Student: The target is SixA, a putative phosphohistidine phosphatase from the Chlorobium/Pelodictyon group.

Target: MKTLYLARHAKSDWNSNCSDFERTLNEKGMNDAPLIAAAIAAKKGPKPDILISSPAKRALSTAEAFAEAFGIGKETIHMEMGIYHGGADELLELAQSVPDSAESLMLFGHNPAMSEFANRLGRNAPHHLSPCSVVRIDLDIAEWKEAGKEKGETLWHEHPEKNHDH

Starting binder: QKKKKKKKKRKKRLLMRKKELEMSLQKVTKMIKKNPGNVDKRILLHYELIEFRLKQNKKALAQ

Co-folded model of the target and the binder:
């Protein structure tokens, strides 16, 4: 059994004076990330053995809030550019590369790839991940290289309820 | 021609990934050497992940 947490970065600010890579969390995103992270850290389930994030500022900032909530040093977050540029295939390849001594993995990334990946791996995954959504998928596998289509069951999906407001 | 262009684009992508992985490996190795015997287990997992991906990248480049 392997545990996979999939997180879409929290709400970001659009700013024409910076590149997409450098876009930061907006005020809502800065509030949502630690709030959701605390809620998830309080749940039953494994603390992530490995945290991997897109190096884009908005994703990394989200990952840092989660690391803090889990009591994990921010310096232990692995940055993977493939999450920023890639699709669901790149996410699968990355997950399949994780050392088998890690029982739990948390990925921080972007849509549409994150939503597509969740729906590929987890039965009953939410159709769409809103900003700062986290999905837990338990994979019925012994080794990460076995990660594949519909190998997992979606246990829960957490997200800021304020994303439903007008 | 299409096959040749596709192979060249694939090789360029693999070389870029190799460089990124090598930079990450350098950083992780530095962290390990700075505090031997006191390294966070997650850093050791990152090291293993990077090593594996470099191995796979080498295989892909040989093709």
């Amino acid at each position: 059994m392997k545990t996979l947490y999939l997180a879409r970065h929290a709400k970001s600010d659009w700013n024409s004076n910076c590149s997409d890579f450098e876009r930061t969390l907006n005020e809502k995103g800065m509030n949502d990330a630690p709030l959701i992270a605390a809620a998830i850290a309080a749940k039953k389930g494994p603390k992530p053995d490995i945290l991997i994030s897109s190096p884009a500022k908005r994703a990394l900032s989200t990952a840092e809030a989660f690391a803090e909530a889990f009591g994990i040093g921010k310096e232990t977050i692995h940055m993977e550019m493939g999450i920023y540029h890639g699709g669901a295939d790149e996410l699968l390849e990355l997950a399949q590369s994780v050392p088998d001594s890690a029982e739990s993995l948390m990925l921080f990334g972007h849509n549409p790839a994150m939503s597509e990946f969740a729906n590929r791996l987890g039965r009953n995954a939410p159709h769409h991940l809103s900003p700062c959504s986290v999905v837990r998928i338990d994979l019925d596998i012994a080794e990460w290289k076995e990660a594949g289509k519909e190998k997992g069951e979606t246990l829960w999906h957490e997200h800021p309820e304020k994303n439903h407001d007008h | 021609q299409k096959k040749k262009k596709k192979k060249k684009k694939r090789k360029k992508r693999l070389l870029m990934r190799k460089k990124e992985l090598e930079m990450s490996l350098q950083k992780v190795t530095k962290m390990i050497k700075k505090n031997p015997g006191n390294v966070d287990k997650r850093i050791l997992l990152h090291y293993e992940l990077i090593e594996f991906r470099l191995k796979q990248n080498k295989k892909a480049l040989a093709q």

All structures and binding effects here are computed predictions, not measurements.

Binder Leu49 rests against target His78 and Ser97. What does changing leucine 49 to serine do to binding?

Tutor: Predicted binding weakens. Ser49 touches only target Pro99, probably being too small and polar to replace leucine. The starting design stays as the template, the best so far, on which each variant is built.

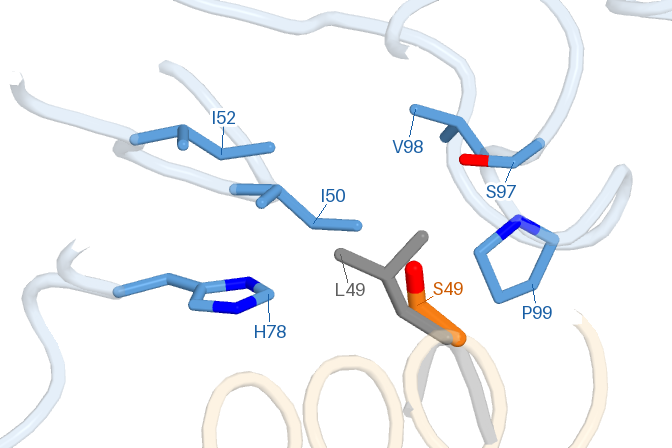
Leucine 49 (gray) to serine (orange), with target residues including His78, Ser97 and Pro99 in blue. Here and below, any dashes link polar atoms that lie close in one sampled model; a bond that most other predictions lack is treated as absent in the text.

Student: Leu45 meets target Asp49, Pro99 and Ala102. Is binding impaired by leucine 45 to isoleucine?

Tutor: No, it's predicted to be preserved. Isoleucine keeps those neighbours and adds target Ile50 and Ser101, so either hydrophobic shape seems to fit. The template keeps leucine.

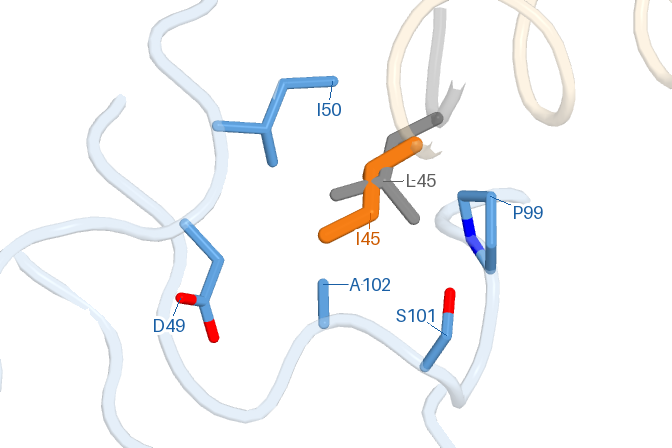
Leucine 45 to isoleucine, near target Asp49, Pro99 and Ala102.

Student: Asp40 touches target Thr76, Arg42 hydrogen-bonds to the target backbone at Pro48 and Asp49, and Arg53 pairs with target Glu80. Do aspartate 40 to glutamine, arginine 42 to histidine and arginine 53 to phenylalanine make the binder stickier?

Tutor: No, less sticky in the model. Those hydrogen bonds and Arg53's salt bridge disappear, which may explain it, though no single change can be blamed.

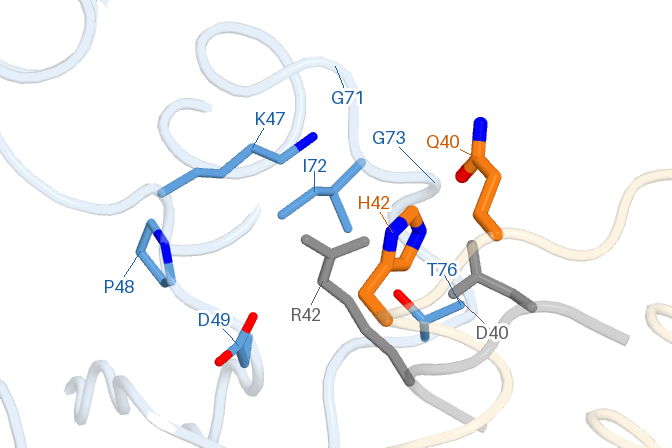
Arginine 42 to histidine and aspartate 40 to glutamine, near target Pro48, Asp49 and Thr76.

Student: Arg53 also lies against target Leu94 and Ser97. What follows from arginine 53 to histidine alone?

Tutor: Weaker predicted binding. Histidine hydrogen-bonds to target Ser97 but misses Leu94 and Glu80, suggesting that arginine's reach matters.

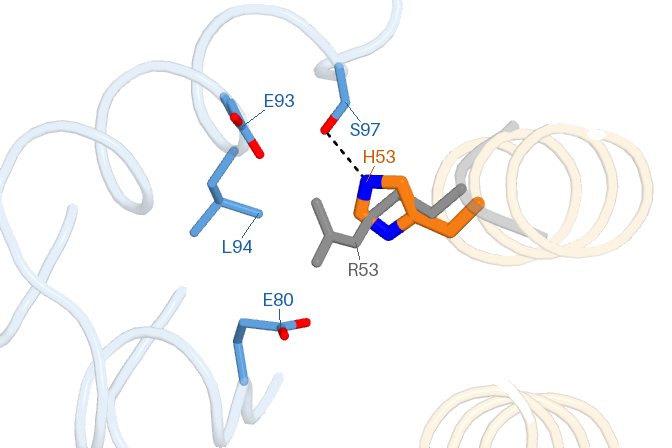
Arginine 53 to histidine, near target Glu80, Leu94 and Ser97.

Student: Arg17 only grazes target Glu90 and Glu93. Does arginine 17 to valine impair binding?

Tutor: No, computed binding holds. Valine makes no lasting contact, so the arginine was probably contributing little. The template is unchanged.

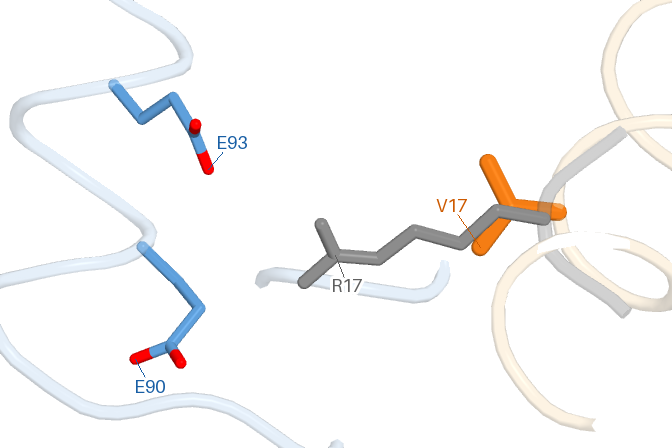
Arginine 17 to valine, with target Glu90 and Glu93.

Student: At that same loosely engaged position, does arginine 17 to tyrosine make the binder stickier?

Tutor: Yes, it's predicted to be stickier. Tyr17 leans on target Glu80 and hydrogen-bonds to it, plausibly anchoring the first helix. Binder Arg53 trades its Glu80 salt bridge for a hydrogen bond to target Ser97. This variant becomes the template.

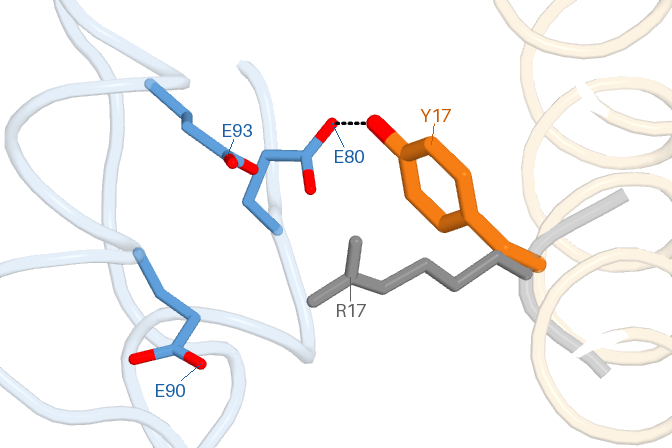
Arginine 17 to tyrosine, with target Glu80, Glu90 and Glu93.

Student: How does tyrosine 17 to phenylalanine, beside target Glu80, affect binding?

Tutor: Modelled binding becomes weaker. Without the hydroxyl, the ring has no stable target contact, which points to the hydrogen bond as tyrosine's advantage.

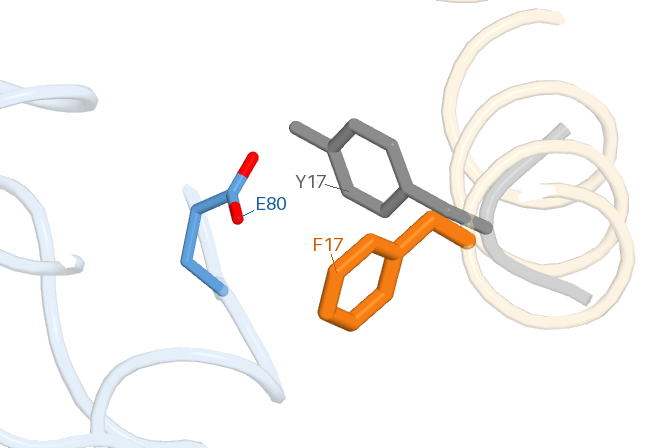
Tyrosine 17 to phenylalanine, with target Glu80.

Student: Glu20 touches target Met81 and hydrogen-bonds to its backbone, but sits near the like-charged Glu80. Is binding impaired by glutamate 20 to arginine?

Tutor: Yes, according to the prediction. Arginine only brushes target Met81. Losing the backbone bond apparently outweighs any relief from repulsion.

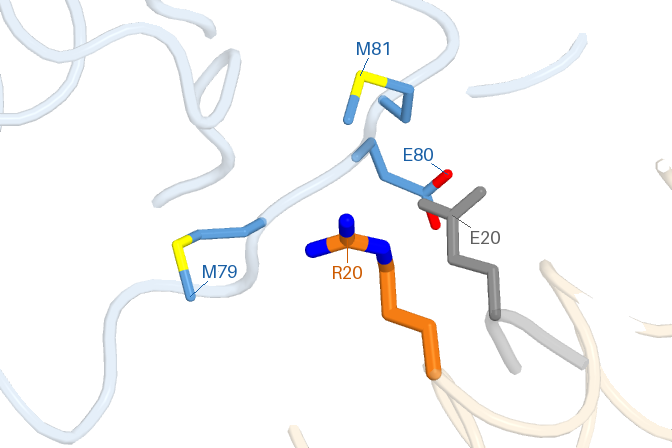
Glutamate 20 to arginine, near target Glu80 and Met81.

Student: Does a neutral replacement beside target Met81, glutamate 20 to asparagine, make the binder stickier?

Tutor: No, it's expected to be less sticky. The shorter asparagine makes no dependable contact, again suggesting that glutamate's hold on the backbone matters.

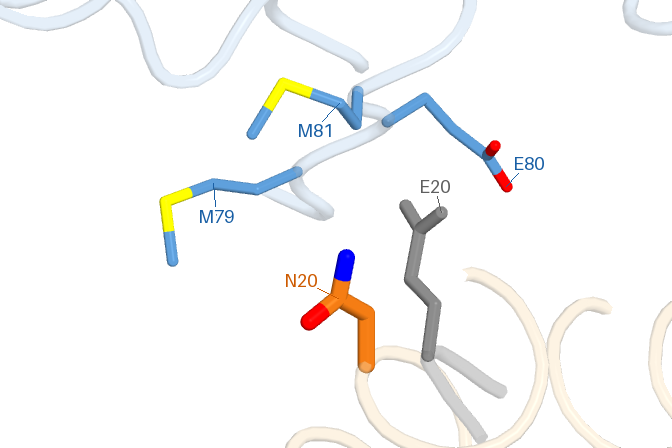
Glutamate 20 to asparagine, near target Glu80 and Met81.

Student: Asp40 touches target Thr76, Glu48 target Pro99, and Leu49 target His78 and Ser97. What comes of aspartate 40 to phenylalanine, glutamate 48 to aspartate and leucine 49 to glutamine?

Tutor: Predicted binding becomes much weaker. The binder cannot be placed reliably, so there are no contacts to explain why.

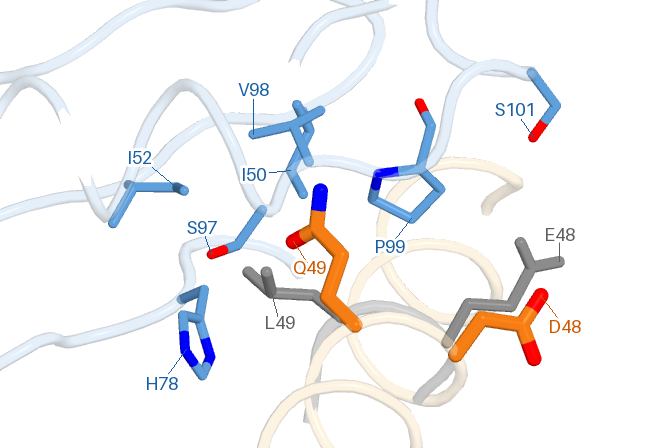
Leucine 49 to glutamine and glutamate 48 to aspartate, overlaid on the template's pose near target His78, Ser97 and Pro99.

Student: Arg42 bonds to the backbone of target Pro48 and lies against Asp49, Ile72 and Thr76. Does arginine 42 to isoleucine hurt binding?

Tutor: Yes, modelled binding is impaired. Isoleucine retains target Ile72 and Thr76 but loses Pro48 and Asp49, so arginine's polar tip seems important.

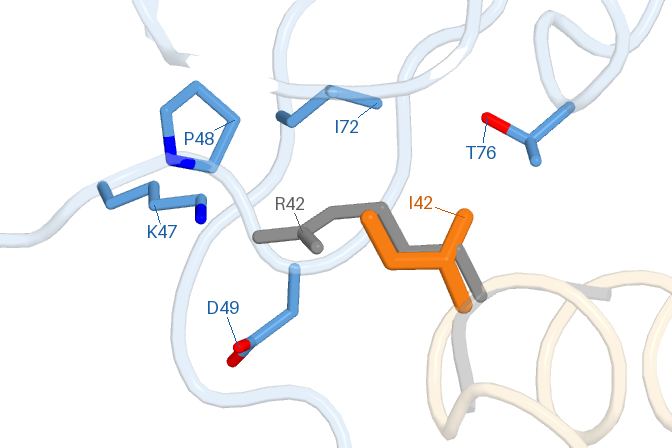
Arginine 42 to isoleucine, near target Pro48, Asp49 and Ile72.

Student: Back beside target His78 and Ser97, does leucine 49 to tyrosine make the binder stickier?

Tutor: No, far less sticky in the prediction. Tyrosine adds target Ile52 and Pro99, but binder Leu45 loses target Pro99 and binder Ile50 loses target His78. The bulky, polar-tipped ring may disturb the surrounding fit.

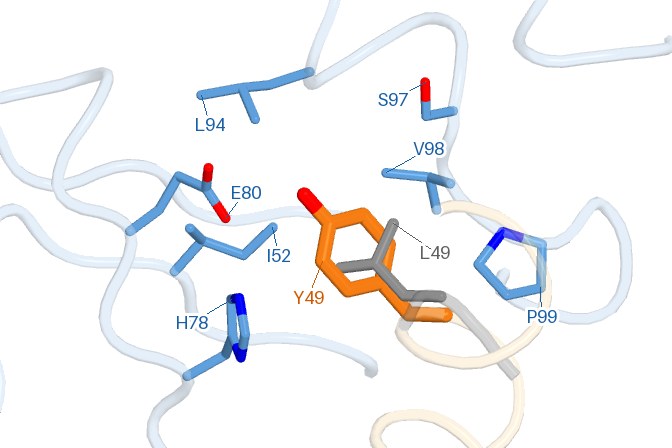
Leucine 49 to tyrosine, among target Ile52, His78, Ser97 and Pro99.

Student: Leu21 skims target Glu80, and Arg42 holds target Pro48. What happens when leucine 21 to phenylalanine and arginine 42 to lysine accompany leucine 49 to tyrosine?

Tutor: Computed binding is much weaker than the template's, and no trustworthy arrangement emerges. Tyr49 could account for the drop, given its effect alone.

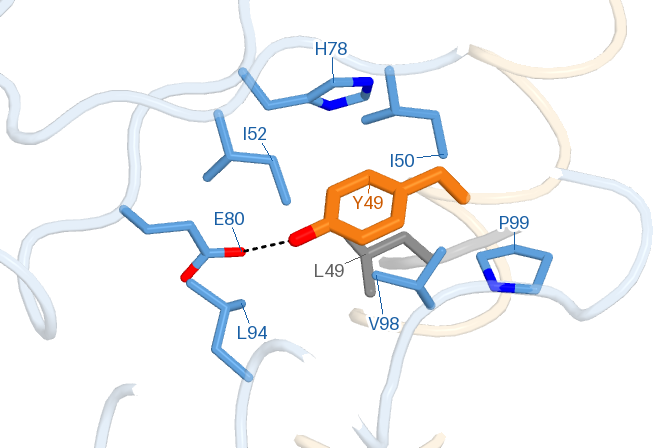
Leucine 49 to tyrosine in this variant, with target Ile52, His78 and Leu94.

Student: Arg42, Leu45 and Leu49 touch target Pro48, Pro99 and His78, respectively. Is binding impaired by arginine 42 to isoleucine, leucine 45 to phenylalanine and leucine 49 to phenylalanine?

Tutor: Yes, it's predicted to suffer. Phe49 reaches more target residues, including Ile52 and Val98, but Phe45 misses target Pro99 and Ile42 keeps only target Ile72. Ile42 was unfavorable alone, so the rings' effects remain unclear.

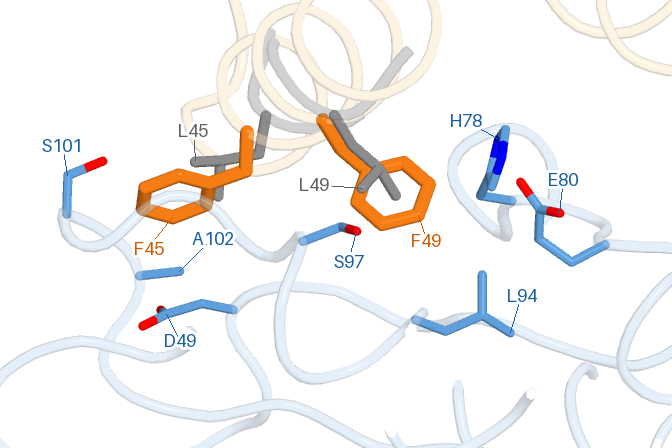
Leucines 45 and 49 to phenylalanine, near target Asp49, His78 and Ser97.

Student: Arg42 holds target Pro48, Glu48 meets target Pro99, and Phe52 meets target Ser97. Do arginine 42 to glutamine, glutamate 48 to proline and phenylalanine 52 to tyrosine make the binder stickier?

Tutor: No, much less sticky as modelled. Positions 48 and 52 keep their partners, but Gln42 lacks the backbone bond. Proline may also strain the second helix, since it cannot donate a helical hydrogen bond.

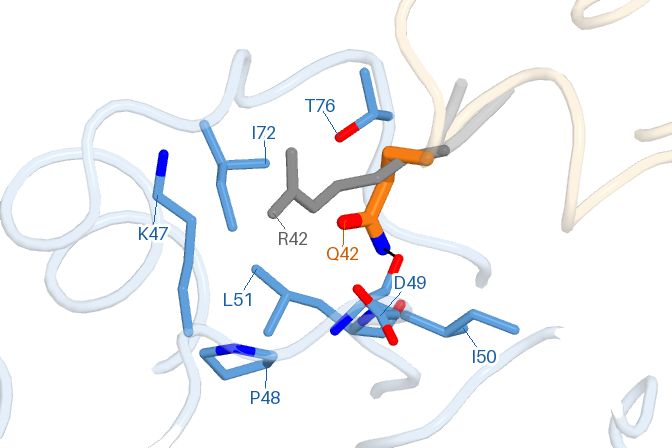
Arginine 42 to glutamine, near target Pro48, Ile72 and Thr76.

Student: Lys27 hardly reaches target Met79, while Leu45 and Phe52 sit by target Pro99 and Ser97. What is the effect of lysine 27 to arginine, leucine 45 to phenylalanine and phenylalanine 52 to tyrosine?

Tutor: Predicted binding becomes stronger, and all three enter the template. Arg27 hydrogen-bonds to the backbone of target Glu75, Phe45 adds target Ser101 to leucine's contacts, and Tyr52 stays on target Ser97. The new backbone bond may help, but no variant isolates any of these changes.

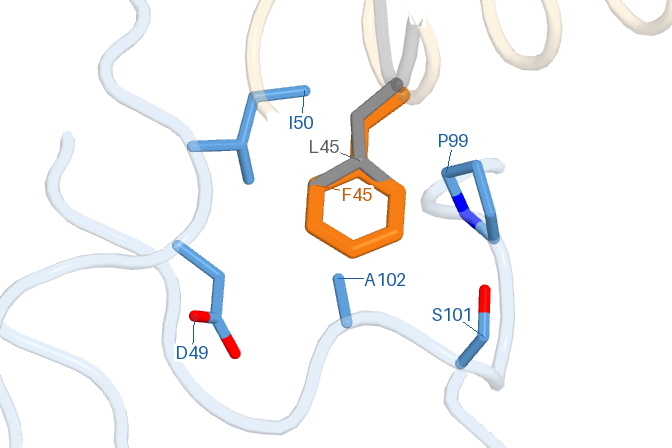
Leucine 45 to phenylalanine, near target Asp49, Pro99, Ser101 and Ala102.

Student: His46 now touches target His78 and hydrogen-bonds to it. Does histidine 46 to valine impair binding?

Tutor: Not at all; it's predicted to be enhanced. Valine gives up the hydrogen bond but nestles against target Ile50 and His78, a spot that seems to suit a compact nonpolar group. Val46 joins the template.

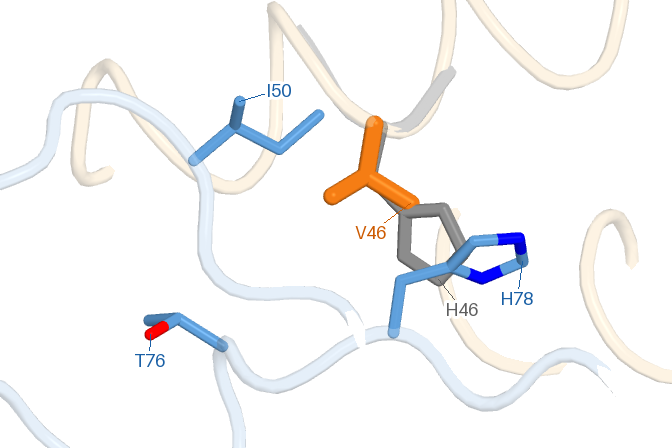
Histidine 46 to valine, near target Ile50, Thr76 and His78.

Student: Tyr17 holds target Glu80, Thr29 has no regular partner, and Val46 meets target Ile50 and His78. Do tyrosine 17 to arginine, threonine 29 to isoleucine and valine 46 to arginine make the binder stickier?

Tutor: No, it's computed to be less sticky. Arg17 forms salt bridges with target Glu90 and Glu93. Arg46 leaves target Ile50 and bonds to the Glu75 backbone, which binder Arg27 loses. Removing two favorable residues probably costs more than the new bonds return.

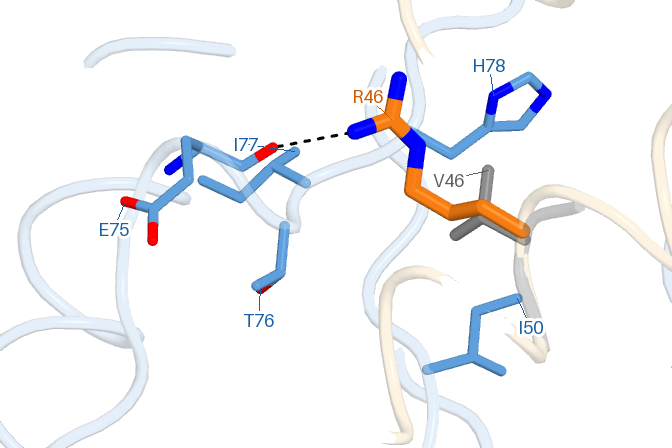
Valine 46 to arginine, near target Ile50, Glu75 and His78.

Student: Arg27 bonds to the target backbone at Glu75 and Ile77, Arg42 does so at Pro48, and Ile43 touches target Thr76. What do arginine 27 to glycine, arginine 42 to lysine and isoleucine 43 to tryptophan do?

Tutor: Predicted binding weakens greatly, leaving no credible placement to inspect. Losing both arginines, loosening a helix with glycine and crowding by tryptophan are all possible causes.

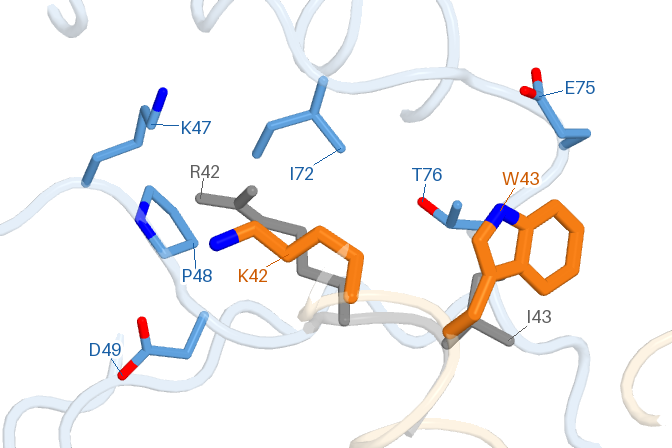
Arginine 42 to lysine and isoleucine 43 to tryptophan, with target Pro48, Asp49 and Thr76.

Student: Which design is best overall?

Tutor: The template carrying Tyr17, Arg27, Phe45, Val46 and Tyr52. Its predicted binding is far better than the starting binder's, and its interface is modelled with confidence.

Final binder: QKKKKKKKKRKKRLLMYKKELEMSLQRVTKMIKKNPGNVDKRILFVYELIEYRLKQNKKALAQ

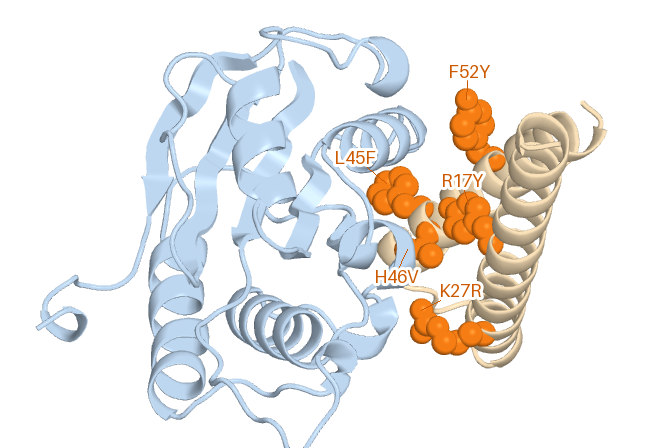
The final complex, with the target pale blue, the binder pale orange and the changed side chains as orange spheres.

Student: What does this target want from a binder?

Tutor: The predictions favor long polar side chains that reach specific hydrogen-bond partners. On the binder's first helix, Tyr17 meets target Glu80, while Glu20 and Arg27 hold the target backbone at Met81 and at Glu75 and Ile77, respectively. On the second, Arg42 holds the backbone of target Pro48, and Arg53 reaches target Glu93 and Ser97.

They also favor well-sized nonpolar groups along that second helix: compact valine at 46 against target Ile50 and His78, leucine at 49 against target Leu94 and Ser97, and a hydrophobic residue at the more tolerant position 45. Tyr52 ends up hydrogen-bonded to target Lys145, though its benefit is supported only together with Arg27 and Phe45.

They argue against serine or tyrosine at 49, removing the hydroxyl at 17, shortening the arginines at 42 and 53, and replacing Glu20 merely because a like charge is nearby. Extra contacts alone do not ensure better predicted binding.